Antibody Fv designs against the acetolactate synthase 2 small subunit

The starting design is an antibody Fv that lies across the strands of the acetolactate synthase 2 small subunit and reaches a neighboring helix.

Target sequence, possibly a single domain of the protein: MKTKQYNFMIKAYYRLGVLERMLRVIRHRGGYIHQMQMAESGAETLELSLTLSTERPPELLQAQLNKLVDVITTEIAPK

Starting design: VH: EVQLVESGPGLVKPSETLSLTCTVSRFSIKYQAMTWIRQPPGKGLEWIGGINSGGNIYYSSWAKSRVTISVDTSKNQFSLKLSSVTAADTAVYYCARISPFPFLNSDPQDLWGQGTLVTVSS VL: DIQMTQSPSSLSASVGDRVTITCQSIKSSERVFLGWYQQKPGKAPKLLIYEASNLQSGVPSRFSGSGSGTDFTLTISSLQPEDFATYYCAGIIYKRLLLTFGQGTKVEIK

Binder residues are marked heavy or light and numbered sequentially along each chain, not by an antibody scheme. In CDR-H3, heavy P100 and F101 cover target K11, T73 and their surroundings, while heavy F103 and L104 lie by target E47. Heavy S53 in CDR-H2 hydrogen-bonds to both helix and strand, and heavy K30 and Y31 in CDR-H1 meet target E59 on the helix. Light E51 forms a salt bridge with target K11, and other light-chain residues reach target Y13, A43, V71 and I72.

All structures, and all judgments of stronger, weaker or unchanged binding, are computed rather than measured. Each design makes a swap in the reference, meaning the best design so far, and is compared with it.

Light K95R, in CDR-L3, is predicted to be neutral. Lysine donates a hydrogen bond to the backbone of target V71, and arginine does the same. Either long, positive side chain seems able to serve this target loop, and the reference keeps lysine.

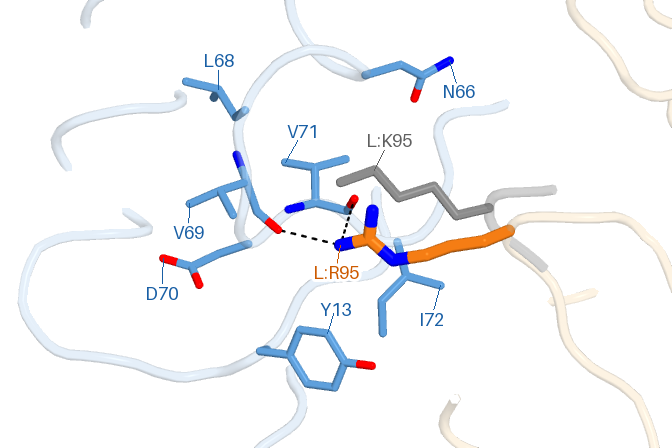
Light K95R near target V71 and I72, with the old side chain gray, the new one orange and target residues blue. Each close-up shows one of several predicted models, with close polar atoms joined by dashes; the discussion ignores those that don't recur across predictions.

Heavy F103R, in CDR-H3, comes out level in the prediction and is not kept. Phenylalanine rests against target A39 and E47, whereas arginine only grazes target M9, and heavy L104 loses its contact with target S49. The ring's packing therefore appears dispensable.

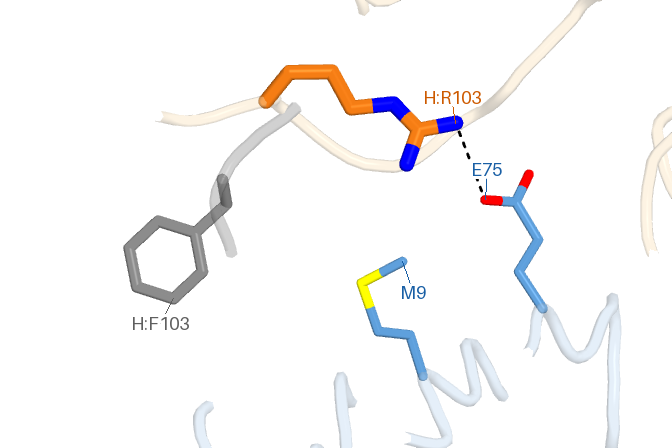
Heavy F103R with target M9 and E75, the old binder laid onto the new pose.

Heavy S53E is predicted to be strongly deleterious. Serine hydrogen-bonds to target T73 and the backbone of T74, bonds through its own backbone to target Q62, and sits against target E75. The variant has no reliable pose. Glutamate is probably too long for this spot, and its charge may be unwelcome beside target E75.

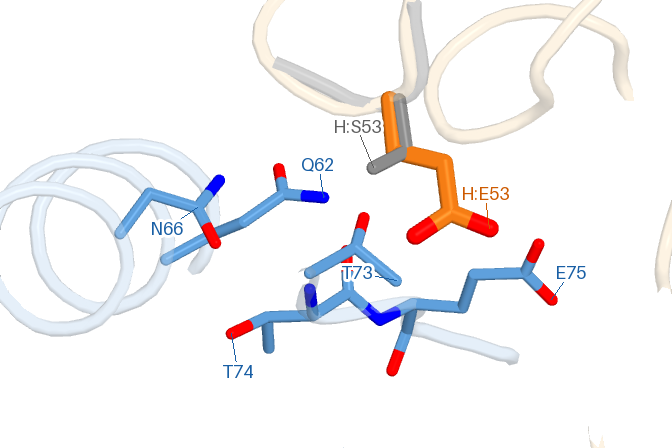
Heavy S53E laid onto the earlier pose, with target Q62, T73, T74 and E75.

Light Y94N, in CDR-L3, comes out behind in the prediction. Tyrosine leans on target I72, and with asparagine the complex cannot be placed with confidence. A short polar amide is plausibly a poorer partner for that hydrophobic side chain than an aromatic ring. Tyrosine stays.

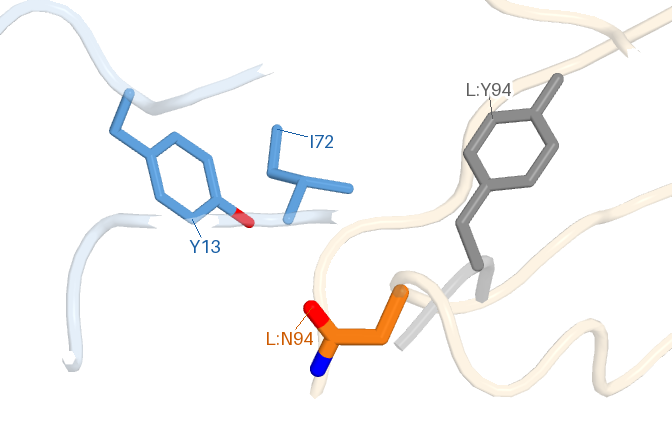
Light Y94N laid onto the earlier pose, beside target Y13 and I72.

With heavy S53K, the design falls far behind in the prediction. No dependable pose shows what becomes of serine's hydrogen bonds to target Q62, T73 and T74. Since a positive side chain fares badly just as a negative one does, size and lost hydrogen-bond geometry are likelier causes than charge.

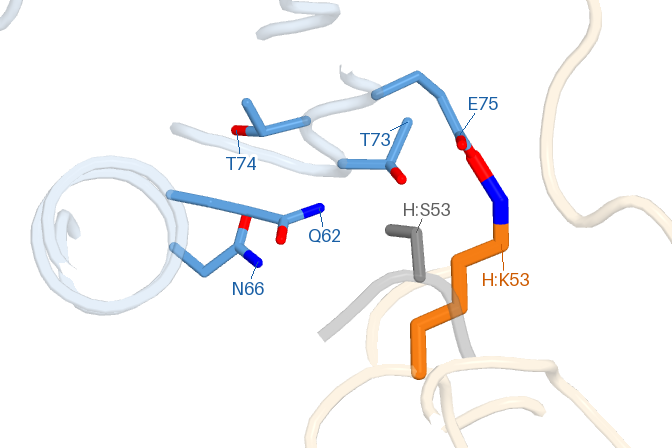
Heavy S53K among target Q62, N66, T73, T74 and E75.

Heavy F103Y is predicted to be neutral. Tyrosine gives up the contacts with target A39 and E47 and merely brushes target M9. Light R31 gains a backbone hydrogen bond to target Y13, while heavy P100 loses its bond to target K11 and heavy L104 leaves target S49. These shifts may partly offset one another, and the reference is unchanged.

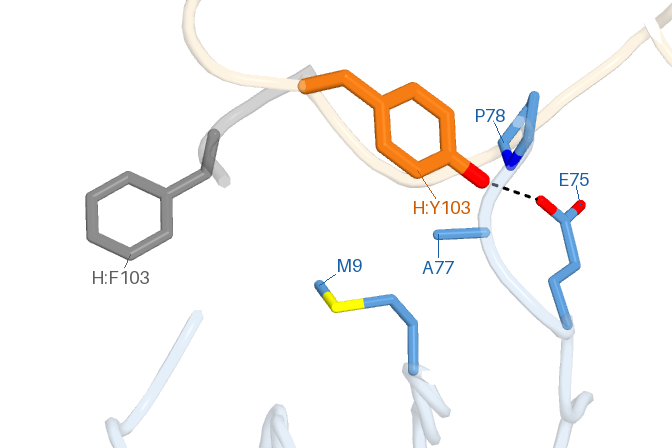
Heavy F103Y with target M9, E75, A77 and P78, the old binder laid onto the new pose.

The prediction for heavy P100W is about the same as for the reference, so proline stays. Proline touches target K11 and T73 and makes a backbone hydrogen bond to the former, while tryptophan finds no lasting contact. Heavy S53 also loses its bond to target Q62, and heavy L104 its contact with target M9. The contacts do not explain why these losses cost so little.

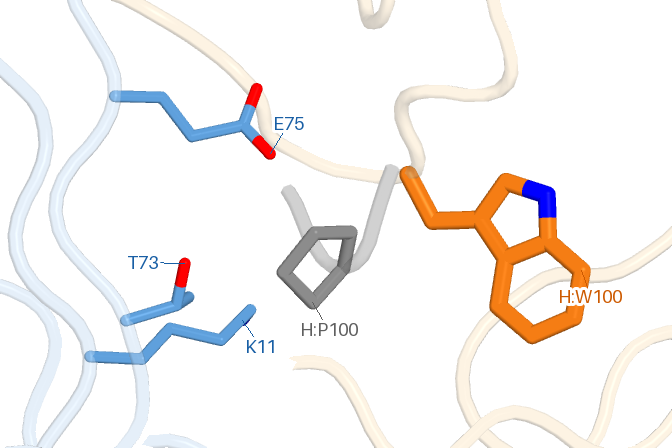
Heavy P100W near target K11, T73 and E75.

Heavy F101Y comes out far behind in the prediction. Phenylalanine nestles among target M9, I10, K11, T73 and E75, and the tyrosine variant yields no trustworthy pose. The only addition is a hydroxyl, which suggests that the tip of the ring has no spare room, or no partner for a buried polar group.

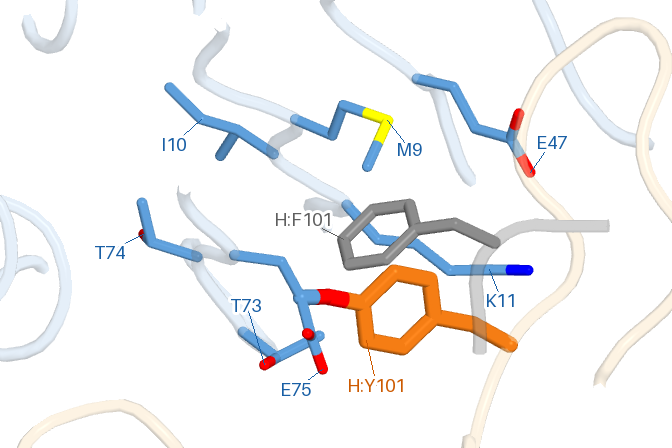
Heavy F101Y among target M9, I10, K11, T73 and E75.

Heavy S53F is predicted to be deleterious, though less severely than the charged swaps there. The pose is again uncertain. Phenylalanine has no hydroxyl to offer target T73 and T74, and it is much bulkier than serine. Acidic, basic and aromatic replacements all trail, pointing to a need for a small hydrogen-bonding residue.

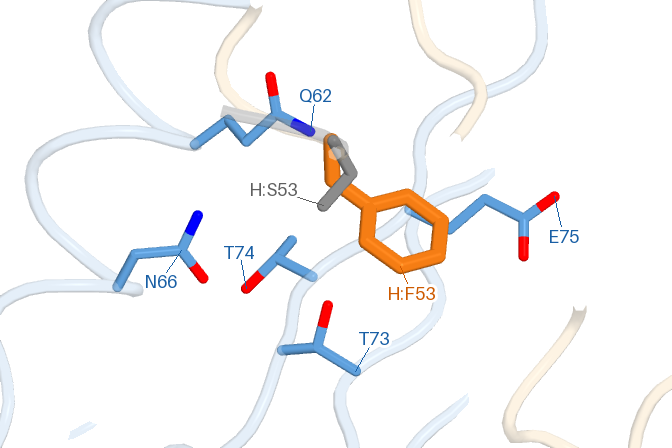
Heavy S53F near target Q62, N66, T73, T74 and E75.

Heavy G54L, in CDR-H2, is predicted to be beneficial and becomes the reference. Glycine hardly reaches target Q62, whereas leucine lies along target Q62, A63 and N66 on the helix. Elsewhere, heavy R97 gains a salt bridge with target E75. Leucine probably helps by covering helix surface that glycine leaves open, and the new charge pair may contribute.

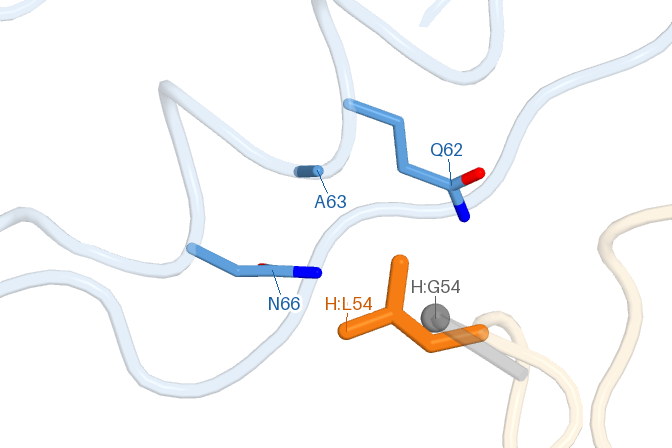
Heavy G54L beside target Q62, A63 and N66.

Heavy Y31T comes out behind this new reference in the prediction. Tyrosine hydrogen-bonds to target E59 and lies against both that residue and target I76, spanning helix and strand. Threonine keeps only the packing with target E59. Although it also has a hydroxyl, it seems too short to make the bond or bridge the gap.

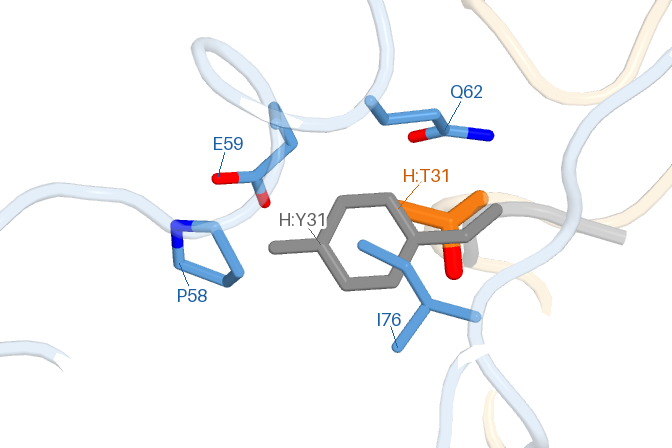
Heavy Y31T with target P58, E59, Q62 and I76.

For heavy F101L, the predicted effect is deleterious. Leucine touches the same target residues as phenylalanine now does: M9, I10, K11, E47, T73 and E75. Light Y94 picks up target I72, while light F33 loses target K11. The contacts alone do not account for the decline, but a flat ring may fill this site more fully than a smaller, branched side chain.

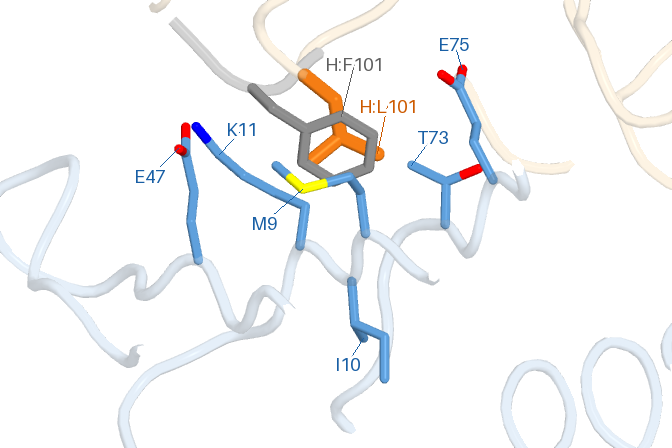
Heavy F101L among target M9, I10, K11, E47, T73 and E75.

Heavy F103K comes out ahead in the prediction, making heavy G54L + F103K the reference. Before the swap, phenylalanine contacts target S41 and E47, with a backbone hydrogen bond to the latter. Lysine keeps all this and adds target A39, and heavy L104 gains target Q37. A positive charge may ease the closeness of target E47 and light E51, both negative, although no salt bridge to the lysine appears. Arginine is neutral here in the starting design, so side-chain shape or the presence of heavy L54 may also matter.

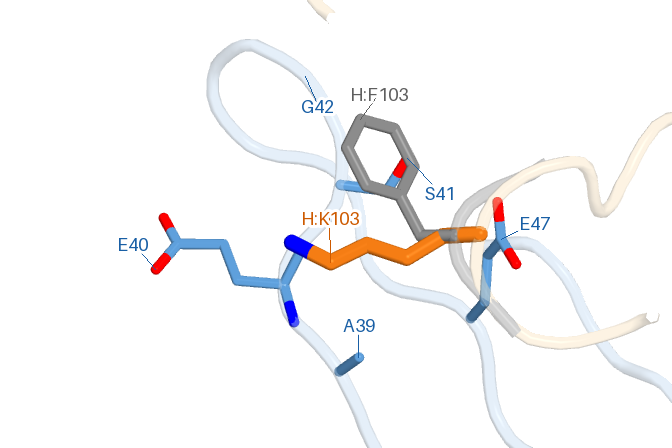
Heavy F103K beside target A39, S41 and E47.

Heavy S99N, in CDR-H3, leaves the prediction essentially unchanged and is not carried forward. Serine hydrogen-bonds to target E75 in the starting design but has no stable target contact in the current reference, and neither does asparagine. New contacts from heavy L54 to target A63 and from light K95 to the backbone of target V71 bring no clear advantage.

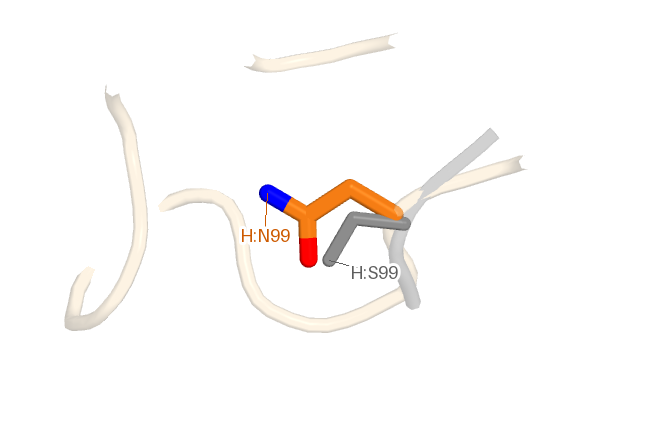
Heavy S99N, with no target residue close enough to be drawn.

Heavy L104I is predicted to be deleterious. Leucine lies across target Q37, M38, A39, E47, L48 and S49 and makes a backbone hydrogen bond to target E47. Isoleucine retains these and adds target M9, so the contacts give no reason for the loss. Branching next to the backbone may strain the loop or make the fit less snug.

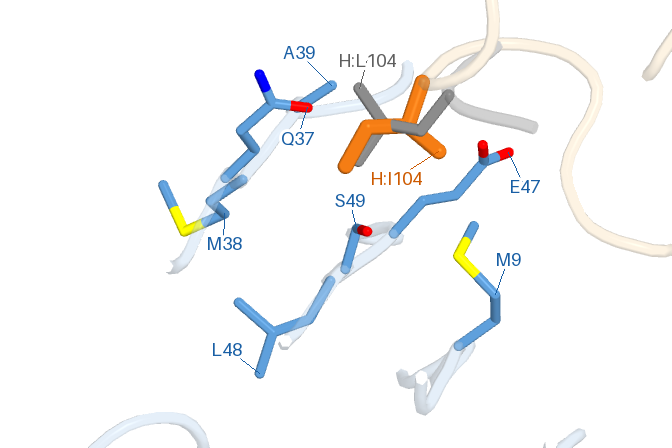
Heavy L104I with target M9, Q37, A39, E47 and S49.

Heavy P100F puts the design behind in the prediction. Phenylalanine preserves the backbone bond to target K11 and the contact with target T73 but no longer touches target E75. That glutamate also loses its backbone hydrogen bond from heavy A33 and its salt bridge with heavy R97. Light F33 leaves target K11, though light K95 gains a bond to the backbone of target V71. Disruption around target E75 is a plausible cause, and tryptophan may be tolerated in the starting design because those interactions have not yet formed there.

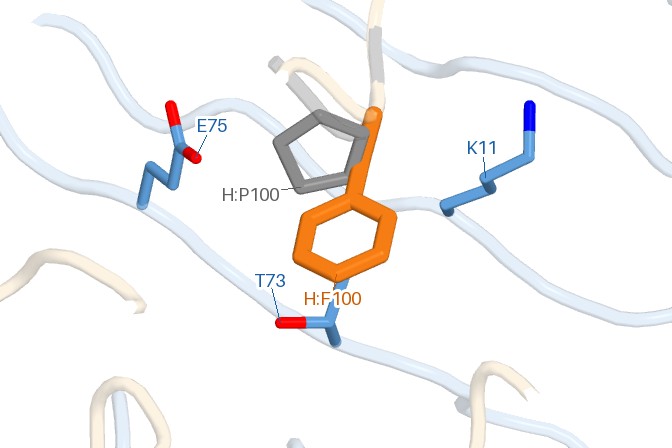
Heavy P100F near target K11, T73 and E75.

Heavy Q32R, in CDR-H1, is predicted to be beneficial and joins the reference. Glutamine hydrogen-bonds to the backbone of target I76. Arginine gives up that bond and stretches along target E75 and A77. Its longer side chain may cover the strand better, and its charge may suit the nearby glutamate even without a modelled salt bridge.

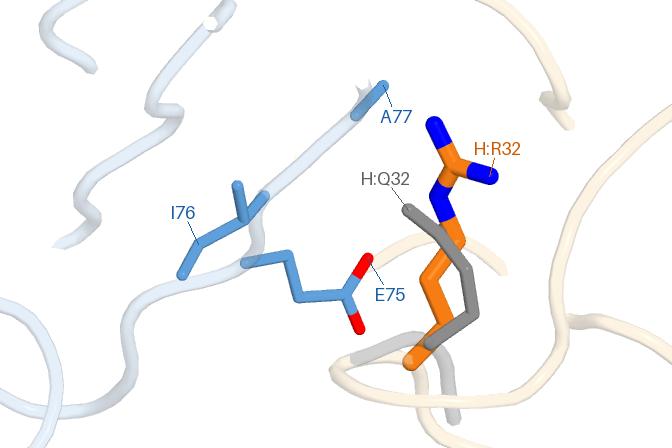
Heavy Q32R beside target E75, I76 and A77.

Heavy N105S, in CDR-H3, is neutral in the prediction, and asparagine stays. Asparagine has no persistent target contact, and serine only skims target M9 and E47. Heavy R32 loses target A77, heavy S53 its bond to target T73, and heavy P100 its contact with target E75. The lack of a clear cost suggests that some contacts can come and go while the overall fit holds.

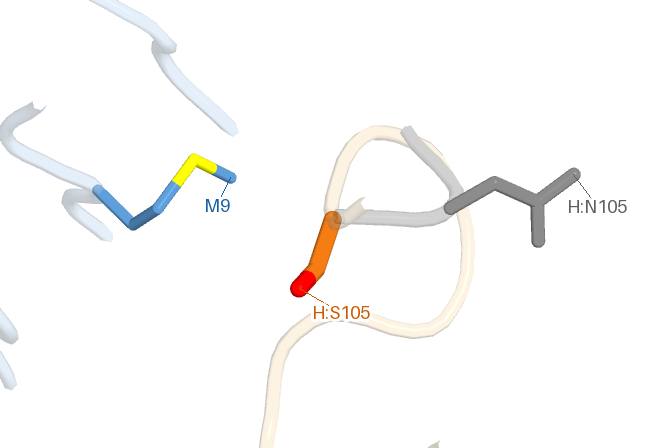
Heavy N105S near target M9.

The best design overall is heavy Q32R + G54L + F103K, with the light chain unchanged. It comes out far ahead of the starting design in the prediction, and its interface is modelled with confidence.

Final design: VH: EVQLVESGPGLVKPSETLSLTCTVSRFSIKYRAMTWIRQPPGKGLEWIGGINSLGNIYYSSWAKSRVTISVDTSKNQFSLKLSSVTAADTAVYYCARISPFPKLNSDPQDLWGQGTLVTVSS VL: DIQMTQSPSSLSASVGDRVTITCQSIKSSERVFLGWYQQKPGKAPKLLIYEASNLQSGVPSRFSGSGSGTDFTLTISSLQPEDFATYYCAGIIYKRLLLTFGQGTKVEIK

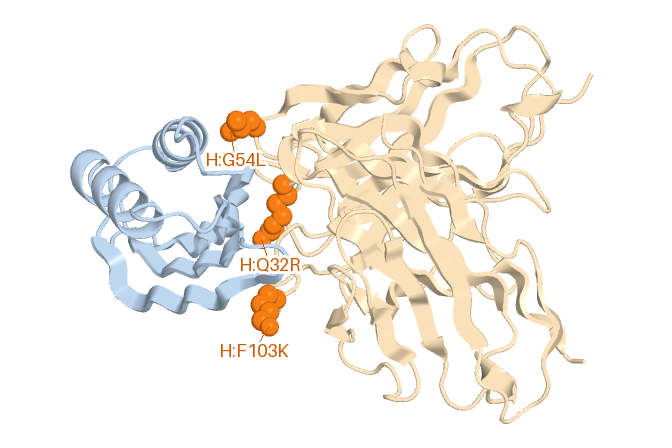
The whole final complex, with the target pale blue, the binder pale orange and the side chains that differ from the start as orange spheres.

The predictions favor a binder that fits the target's strands closely and extends onto the helix. On the strands, they favor phenylalanine at heavy 101, over target M9, I10, K11 and T73, and leucine at heavy 104, beside target E47. Between strand and helix, heavy 53 does best as a small, hydrogen-bonding serine and heavy 31 as a tyrosine long enough to reach target E59 and I76. Leucine at heavy 54 covers the helix around target Q62 and N66, and tyrosine is preferred to a small amide at light 94.

Near the acidic residues of the strands, the predictions favor long, positive side chains: lysine at heavy 103 by target E47, and arginine at heavy 32 by target E75, which heavy A33, R97 and P100 also engage. Heavy 99, heavy 105 and light 95 tolerate the mild swaps tried. The predictions disfavor large residues at heavy 53, shortening the tyrosines at heavy 31 and light 94, and bulk at heavy 100 that disturbs the bonds to target E75. At heavy 101 and 104, they count against even an added hydroxyl, an aliphatic stand-in for the ring or a shifted branch.